# Changing a nanobody against an archaeal PRC-barrel protein

The target is a PRC-barrel domain-containing protein from a Euryarchaeota archaeon, and the sequence shown may be just one domain of it. The binder is a nanobody, numbered sequentially along its chain rather than by an antibody scheme. Every structure and binding effect here is computed, not measured.

Target: MRELQRRWRNTIRIDEKLYAPDELRDRAVLDNDGADIGNVIGLVKLKRTYKGLVIRPHFRMKTKYNLPETIIVPVGQLSRTTARLDEIILKCSAKRLTTLPSYLKLNSNDVSFDDE

Starting nanobody: QVQLVESGGGLVQAGGSLRLSCAASGNISDLRTMGWYRQTPGSQRELVATIGSLGNTYAGNTNYVDSVKGRFTISGDNAKNTVYLQMSSLKPEDTAVYYCNLLNWDWDDPDPDNYWGQGTQVTVSS

The two are predicted to dock like this:
């Protein structure tokens, strides 16, 4: 039981697939219209489960939407991955991201690829 | 459930200042967006300003409608789940009912819960 729970807690579900943290490193993140937002640079882990992605938006997206240097995307916003490159597709538009709280200050234990 | 209590509205001369407050209570998410909208009779509610929060950490991402930039400032006290709108250089066209808004985001659910205050009247006389 405890070992199975650790395995599930060390993965992120996107649609029907489970991913280890290192499989998500540097993956492209696209909005629901296919716009390339940026790349995964970390994960948010709270209470021993992964809750979201930390993304560095591309410069073009930062200027177009006035986004910060990093943003947090909760796992509930993740729709699916693409078959060939496992790009991550969001359920929301890039514009919608401006209404999400920016991630600014969490403990180092809460944000990292350390658990990979 | 979430309750929002606005305060600070009233009558003020053009060029004057007001400070609105909105205190949220109840089941407040770690992920939330709070802000202010305003409405005049016969029009839809329009965004004025928003601010995002994560837990007790001030997120710092703010958005303003262009007509209030440089005059209005939104800020928050996340430990109290309270946001403030400092309105300066007020103009008669700022006259409206101002509504507090809270979006309660969930880590797992893509659709936030949306809450509104009762509104507070701001009247700017010339």
């Amino acid at each position: 039981m405890r070992e199975l729970q650790r395995r599930w807690r060390n993965t992120i579900r996107i649609d029907e697939k489970l991913y280890a943290p290192d499989e998500l490193r540097d993956r492209a993140v696209l909005d629901n219209d296919g716009a390339d937002i940026g790349n995964v640079i970390g994960l948010v882990k709270l209470k021993r489960t992964y809750k979201g992605l930390v993304i560095r938006p591309h410069f073009r997206m930062k200027t177009k939407y006035n986004l910060p240097e990093t943003i947090i995307v909760p796992v509930g916003q993740l729709s699916r991955t693409t078959a060939r490159l496992d790009e991550i597709i969001l359920k929301c538009s890039a514009k919608r991201l401006t209404t999400l709280p920016s991630y600014l200050k969490l403990n180092s234990n809460d944000v990292s690829f350390d658990d990979e | 459930q979430v309750q929002l209590v606005e305060s600070g509205g009233g009558l003020v001369q053009a060029g004057g200042s007001l400070r609105l407050s909105c205190a949220a209570s109840g089941n407040i998410s770690d992920l939330r967006t709070m802000g202010w909208y305003r409405q005049t009779p016969g029009s839809q509610r329009e965004l004025v300003a928003t601010i995002g929060s994560l837990g007790n950490t001030y997120a710092g991402n703010t958005n303003y409608v262009d007509s209030v930039k440089g005059r209005f400032t939104i800020s928050g006290d996340n430990a109290k789940n309270t946001v403030y709108l400092q309105m300066s250089s007020l103009k008669p066209e700022d006259t409206a009912v101002y509504y507090c808004n809270l979006l309660n985001w969930d880590w797992d659910d893509p659709d936030p819960d949306n809450y509104w205050g009762q509104g507070t009247q701001v009247t700017v006389s010339s």

The site spans target strands bearing Val44, Leu46, Lys51, Ile72 and Pro74, a helical stretch from Val75 to Gln77, and the segment from Thr99 to Tyr103. The nanobody meets it with its three CDR loops and framework residue Asn61. Each mutant is built on, and compared with, the baseline: the best design so far.

## 1. Leu54→Phe/Tyr58→Leu/Pro110→Leu

In CDR2, Leu54 rests on target Tyr103 and Tyr58 grazes target Leu104. In CDR3, Pro110 lies against target Lys91 and hydrogen-bonds through its backbone to target Gln77.

Predicted binding is reduced, and the mutant has no reliable pose. Larger side chains at 54 or 110 may crowd the interface, but the three effects cannot be separated.

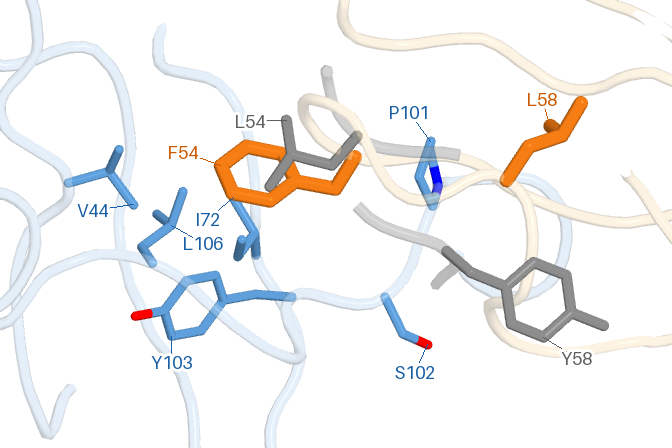
Leu54→Phe/Tyr58→Leu overlaid on the baseline pose near target Ile72, Tyr103 and Leu106, with old side chains gray, new ones orange and target residues blue. These views use one predicted model apiece and draw its polar contacts as dashes; the text goes by what most predictions agree on, which may be fewer bonds.

## 2. Thr33→Gln

Thr33, in CDR1, forms a hydrogen bond with the backbone of target Thr99.

Predicted binding is weaker, with no dependable model of the complex. Glutamine can also donate hydrogen bonds, but it is longer and more flexible, so it may overshoot a partner that threonine reaches neatly.

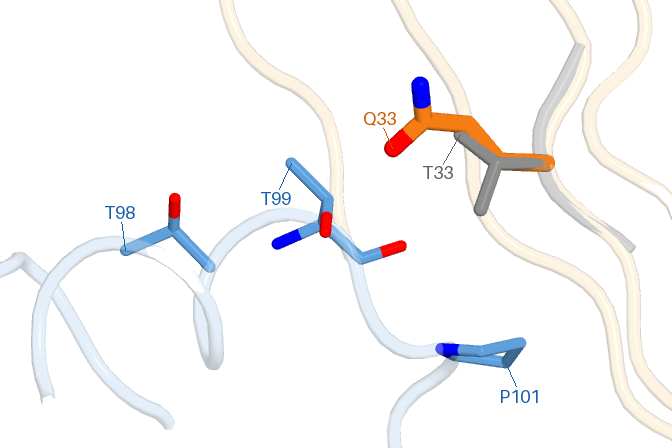
Thr33→Gln overlaid on the baseline pose beside target Thr98, Thr99 and Pro101.

## 3. Pro112→Gly

Pro112, in CDR3, only brushes target Arg96.

The change is predicted to diminish binding and leaves the pose uncertain. So light a contact hardly explains this. Proline restricts the backbone while glycine frees it, so the loop may lose a useful shape.

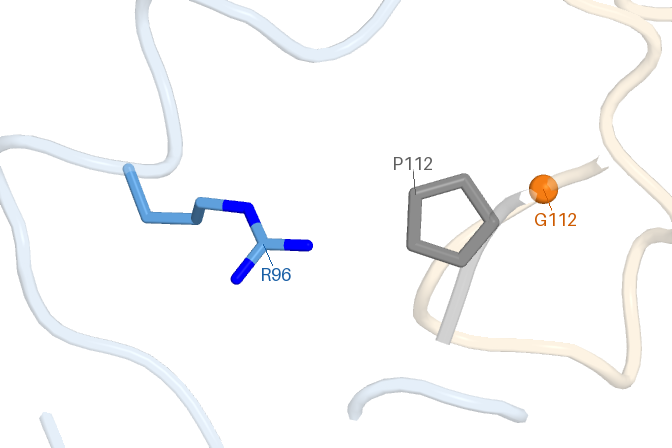
Pro112→Gly beside target Arg96.

## 4. Gly52→Ala

Gly52, in CDR2, has no side chain and makes only glancing contact with target Pro101.

Predicted binding is improved, and Ala52 joins the baseline. Its methyl group sits against the ring of target Pro101, probably filling a small nonpolar gap.

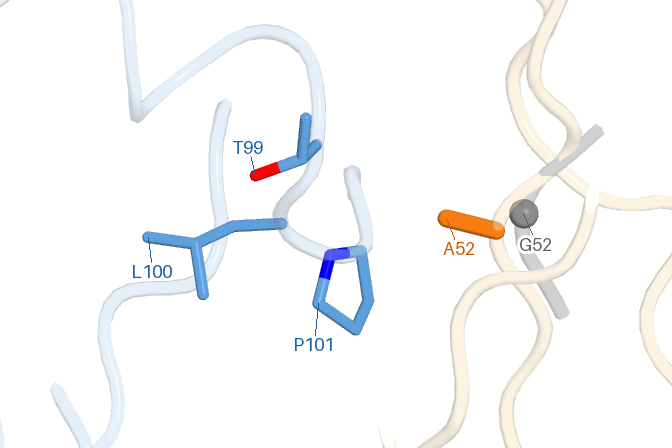
Gly52→Ala beside target Thr99, Leu100 and Pro101.

## 5. Thr33→Ile/Ala52→Phe/Trp107→Phe

Thr33 touches and hydrogen-bonds to target Thr99, and Ala52 meets target Pro101. In CDR3, Trp107 covers target Val44, Leu46, Lys51, Ile72 and Pro74, while its backbone bonds to that of target Val75 and Gly76.

Predicted binding is much weaker, and no credible pose emerges. The mutant removes a hydroxyl at 33, adds considerable bulk at 52 and shrinks the ring at 107. Any of these could contribute.

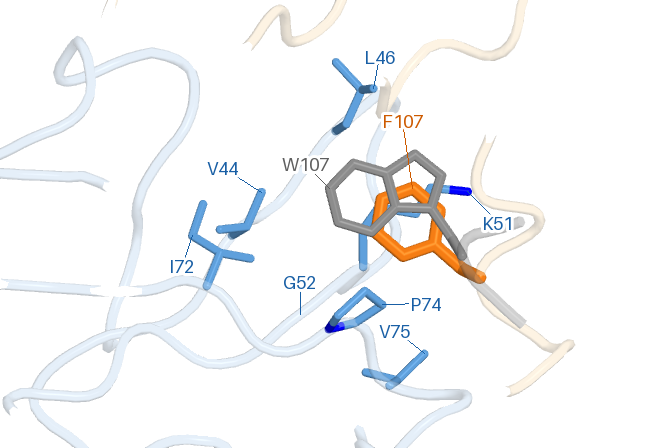
Trp107→Phe among target Val44, Leu46, Lys51, Ile72 and Pro74.

## 6. Ala52→Ile

Here Ala52, the binder's small contact with target Pro101, is changed alone.

Predicted binding is reduced. Ile52 reaches both Pro101 and Leu104 of the target, but the nanobody shifts. Binder Asp30 gains a salt bridge to target Lys47, and binder Leu54 and Tyr58 find target Leu46 and Leu104, respectively. Meanwhile, binder Leu31 leaves target Pro74, Trp107 leaves target Val44, and Asp108 loses its salt bridge to target Lys51. The gap seems to fit a methyl group, with a branched side chain displacing the binder.

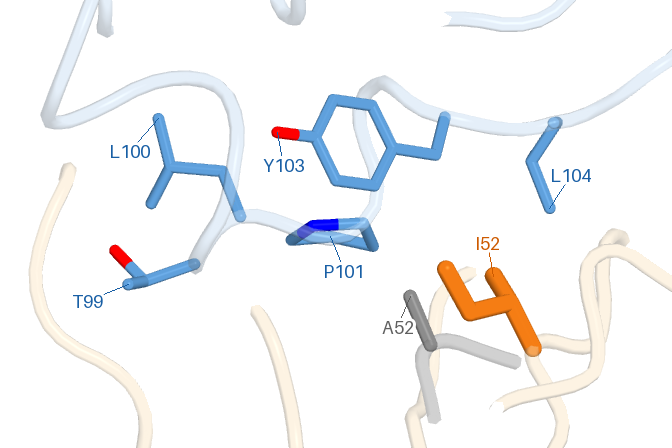
Ala52→Ile near target Pro101, Tyr103 and Leu104.

## 7. Tyr58→Trp

In the current baseline, binder Tyr58 has no consistent contact with the target.

Predicted binding is essentially unchanged, so tyrosine stays. Trp58 finds no lasting partner either, which suggests that the larger ring buries little extra surface.

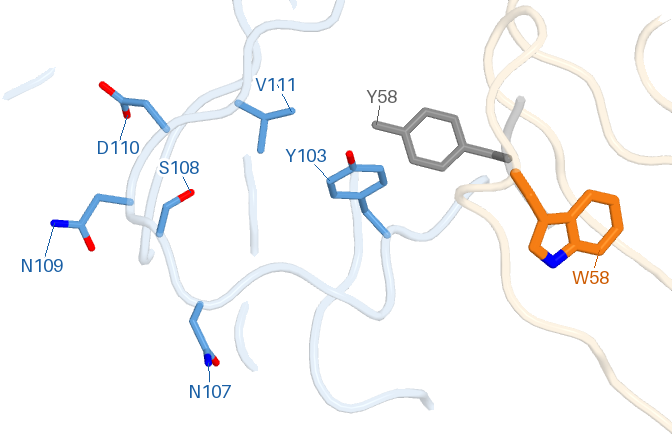
Tyr58→Trp with target Tyr103 and the stretch from Asn107 to Val111.

## 8. Leu103→Ile

The binder's Leu103, in CDR3, lightly touches target Thr99.

The swap leaves predicted binding about the same and is not kept. Ile103 settles against target Thr99, and binder Tyr58 meets target Phe113. These added contacts bring no evident benefit, and the two similar side chains appear interchangeable here.

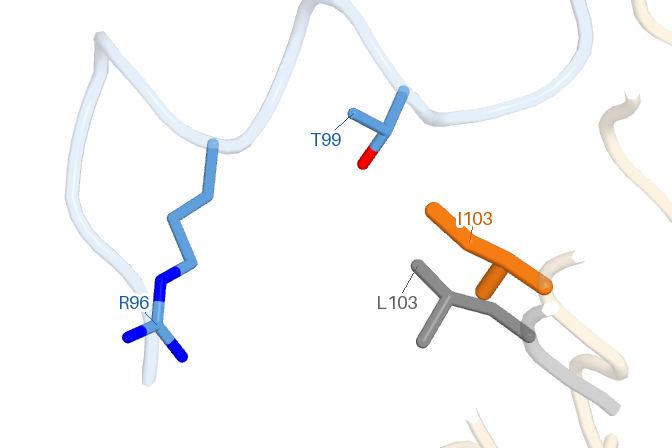
Leu103→Ile beside target Arg96 and Thr99.

## 9. Trp105→Gln

Trp105, in CDR3, lies against target Arg96 and Leu100.

Predicted binding is stronger, and Gln105 enters the baseline. It contacts target Pro74 as the pose shifts. Binder Asp111 gains a salt bridge to target Arg96, and Pro110 settles on target Gln77.

There are apparent costs: binder Leu31 leaves target Pro74, Trp107 leaves target Leu46, Asp108 loses its bridge to target Lys51, and Asp30 approaches the like-charged target Asp115. Even so, removing the bulky indole may let CDR3 seat better overall.

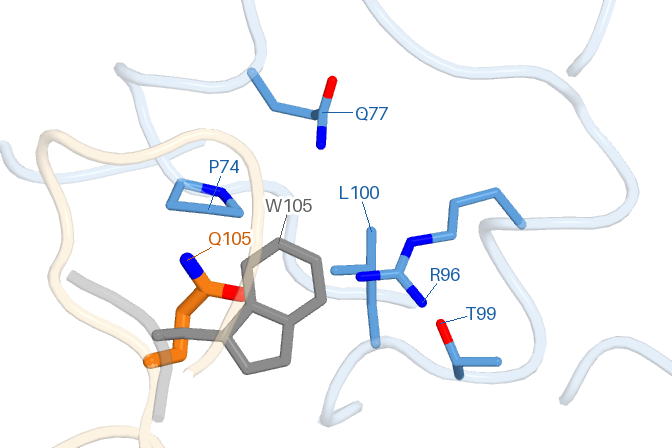
Trp105→Gln among target Pro74, Gln77, Arg96 and Leu100.

## 10. Arg32→Lys/Ala52→Leu/Trp107→Phe/Asp109→Ser

Binder Arg32 grazes target Pro101, Ala52 grazes target Ser102, and Asp109 skims target Pro74, Gly76 and Gln77. Trp107 covers target Val44, Lys51, Ile72 and Pro74.

Together these changes are predicted to diminish binding. Lys32 and Ser109 remain marginal, while Leu52 reaches target Leu104. Phe107 retains the backbone hydrogen bonds but trades target Ile72 for Leu46. Excess bulk at 52 would agree with the isoleucine result, although the smaller ring at 107 may also matter.

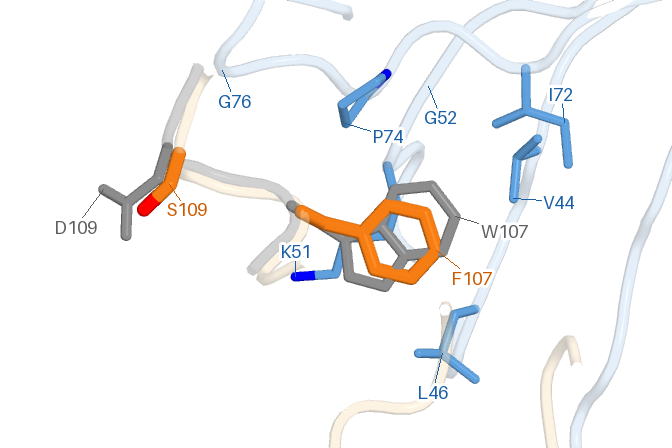
Trp107→Phe/Asp109→Ser near target Val44, Leu46, Lys51, Ile72, Pro74 and Gly76.

## 11. Asp30→His/Asp109→Lys/Asp111→Phe

Asp30, in CDR1, sits on target Leu46 and Phe113, close to the negative charge of target Asp115. In CDR3, Asp109 remains peripheral and Asp111 pairs with target Arg96.

Predicted binding is improved, and all three changes are carried forward. His30 keeps the nonpolar contacts without the like-charge pairing, and Lys109 still only skims the surface. Phe111 exchanges the salt bridge for packing on target Cys92 and Arg96, while binder Leu54 gains target Ile72. Relief of repulsion and added aromatic packing are both plausible causes, but neither is tested alone.

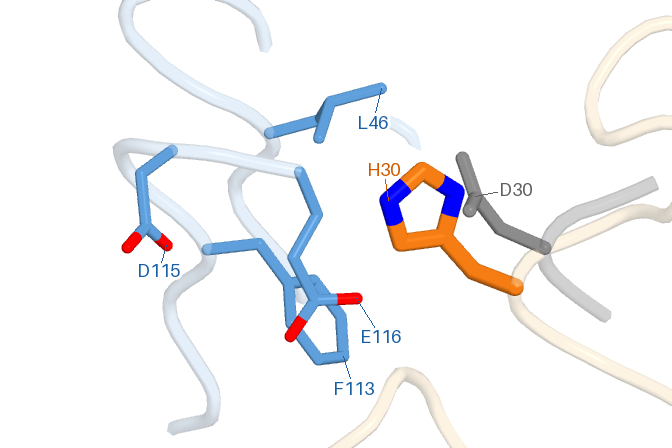
Asp30→His beside target Leu46, Phe113, Asp115 and Glu116.

## 12. Leu31→Trp/Leu54→Arg/Asn56→His/Tyr58→Phe

Binder Leu31 contacts target Ile72 and Pro101, and Leu54 nestles among target Ile72, Tyr103, Val111 and Phe113. Binder Asn56 touches target Glu116 and makes a backbone hydrogen bond to it, while Tyr58 leans on target Phe113.

Predicted binding is sharply reduced, and the complex cannot be modelled with confidence. Placing a charged arginine in the nonpolar surroundings of 54 is a likely problem, as is crowding at 31, though no single change can be blamed.

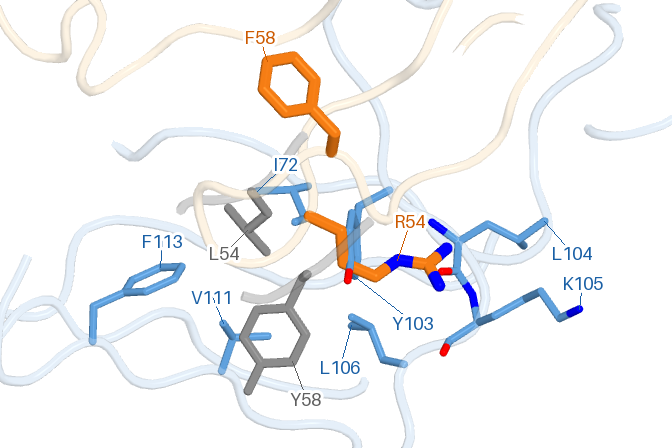
Leu54→Arg/Tyr58→Phe overlaid on the baseline pose near target Ile72, Tyr103, Leu104, Val111 and Phe113.

## 13. Tyr58→His/Ala59→Tyr/Pro110→Ala/Phe111→Tyr

In CDR2, Tyr58 contacts target Phe113 and Ala59 has no regular partner. In CDR3, Pro110 touches and hydrogen-bonds to target Gln77, and Phe111 lies on target Cys92 and Arg96.

The combination is predicted to boost binding and becomes the baseline. His58 and Tyr59 merely brush target Leu104, with His58 also near target Leu106. Ala110 preserves the backbone bond, and Tyr111 extends to target Leu100.

Elsewhere, binder Thr33 gains target Pro101, Trp107 gains target Gly52, and Leu54 trades target Tyr103 for Leu104, which binder Asn61 releases. Broader packing at 111 may help, but the gain belongs to the set.

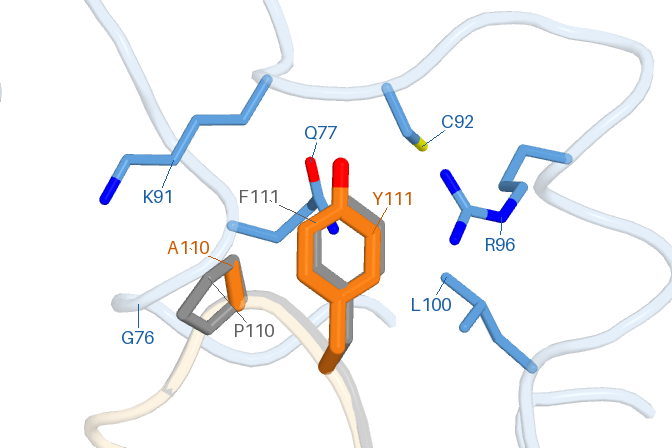
Pro110→Ala/Phe111→Tyr near target Gln77, Cys92, Arg96 and Leu100.

## 14. Leu31→Arg

Binder Leu31 rests against the nonpolar side chains of target Ile72 and Pro101.

Predicted binding is far weaker, with no trustworthy pose. Arginine probably brings too much length and an unpaired charge to a snug hydrophobic spot. A tight fit would also agree with the outcome of the mutant containing Trp31.

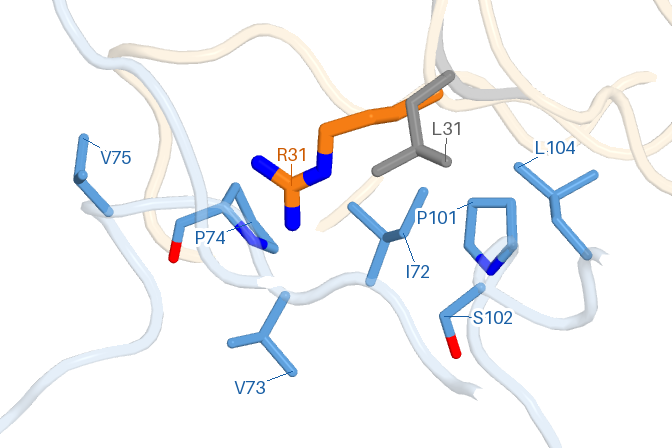
Leu31→Arg overlaid on the baseline pose among target Ile72, Pro74, Pro101 and Leu104.

## 15. Lys109→Arg

Binder Lys109 makes only faint contact with target Pro74, Gly76 and Gln77.

Predicted binding is about level, and lysine is retained. Arg109 carries the same charge and makes the same faint contacts, as might be expected of a mostly exposed side chain.

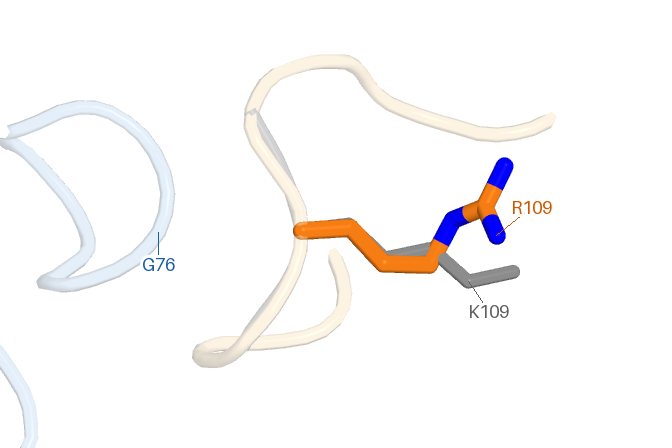
Lys109→Arg beside target Gly76.

## 16. His30→Lys

Binder His30 lies against target Leu46, Phe113 and Glu116.

Predicted binding is effectively unchanged, so histidine remains. Lys30 keeps those contacts and adds a salt bridge to target Asp115 and a hydrogen bond to the backbone of target Glu116. The cost of stripping water from these groups and ordering a flexible lysine may offset the new bonds.

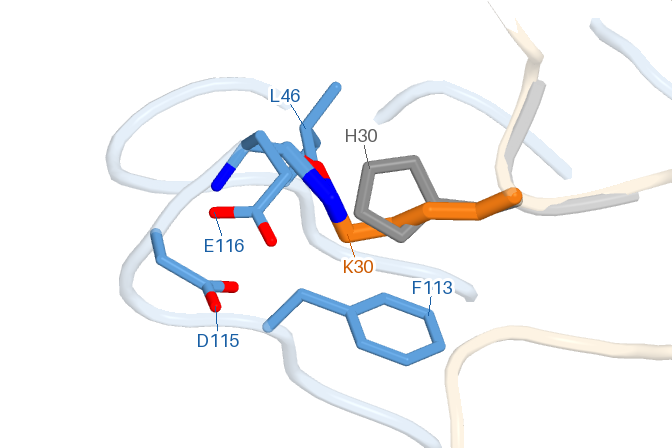
His30→Lys beside target Leu46, Phe113, Asp115 and Glu116.

## The resulting design

The best design is mutant 13, which differs from the start by Asp30→His/Gly52→Ala/Tyr58→His/Ala59→Tyr/Trp105→Gln/Asp109→Lys/Pro110→Ala/Asp111→Tyr. Its predicted binding is much stronger than that of the starting nanobody, and its interface is modelled with confidence.

Final nanobody: QVQLVESGGGLVQAGGSLRLSCAASGNISHLRTMGWYRQTPGSQRELVATIASLGNTHYGNTNYVDSVKGRFTISGDNAKNTVYLQMSSLKPEDTAVYYCNLLNQDWDKAYPDNYWGQGTQVTVSS

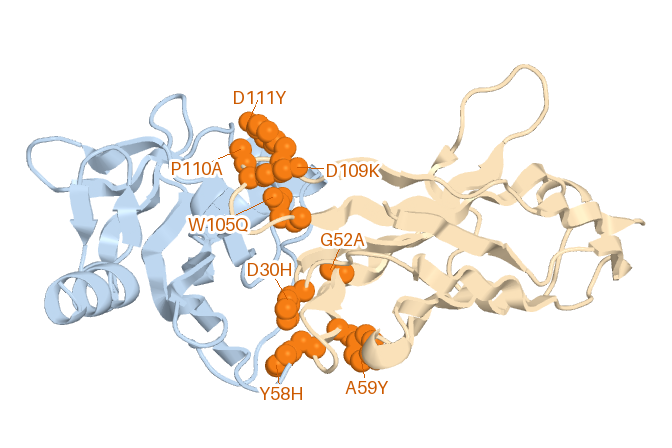
The whole final complex, with the target pale blue, the binder pale orange and side chains that differ from the start shown as orange spheres.

## What this target wants from a binder

The predictions favor close-fitting nonpolar contacts around target Ile72, Pro74 and Pro101. Binder Leu31 spans target Ile72 and Pro101, Leu54 meets target Ile72, Leu104, Val111 and Phe113, and Trp107 covers the strands from target Val44 to Pro74. Both mutants with Phe107 fare worse, though each carries other changes.

Backbone hydrogen bonds support this core, linking binder Asn61 to target Tyr103, Trp107 to target Val75 and Gly76, and Ala110 to target Gln77. Binder Asp108 again forms a salt bridge with target Lys51 in the final model.

Elsewhere on the binder, the predictions favor alanine at 52, threonine over glutamine at 33, glutamine over tryptophan at 105, and proline over glycine at 112. With less certainty, they favor an aromatic ring at 111, against target Cys92, Arg96 and Leu100, and histidine or lysine rather than aspartate at 30, near target Asp115. Conservative swaps at 58, 103 and 109 make little difference.

They argue against arginine at 31 and bulk at 52, and probably against a charge at 54. Added contacts alone are a poor guide on this surface, where a smaller side chain can give stronger predicted binding.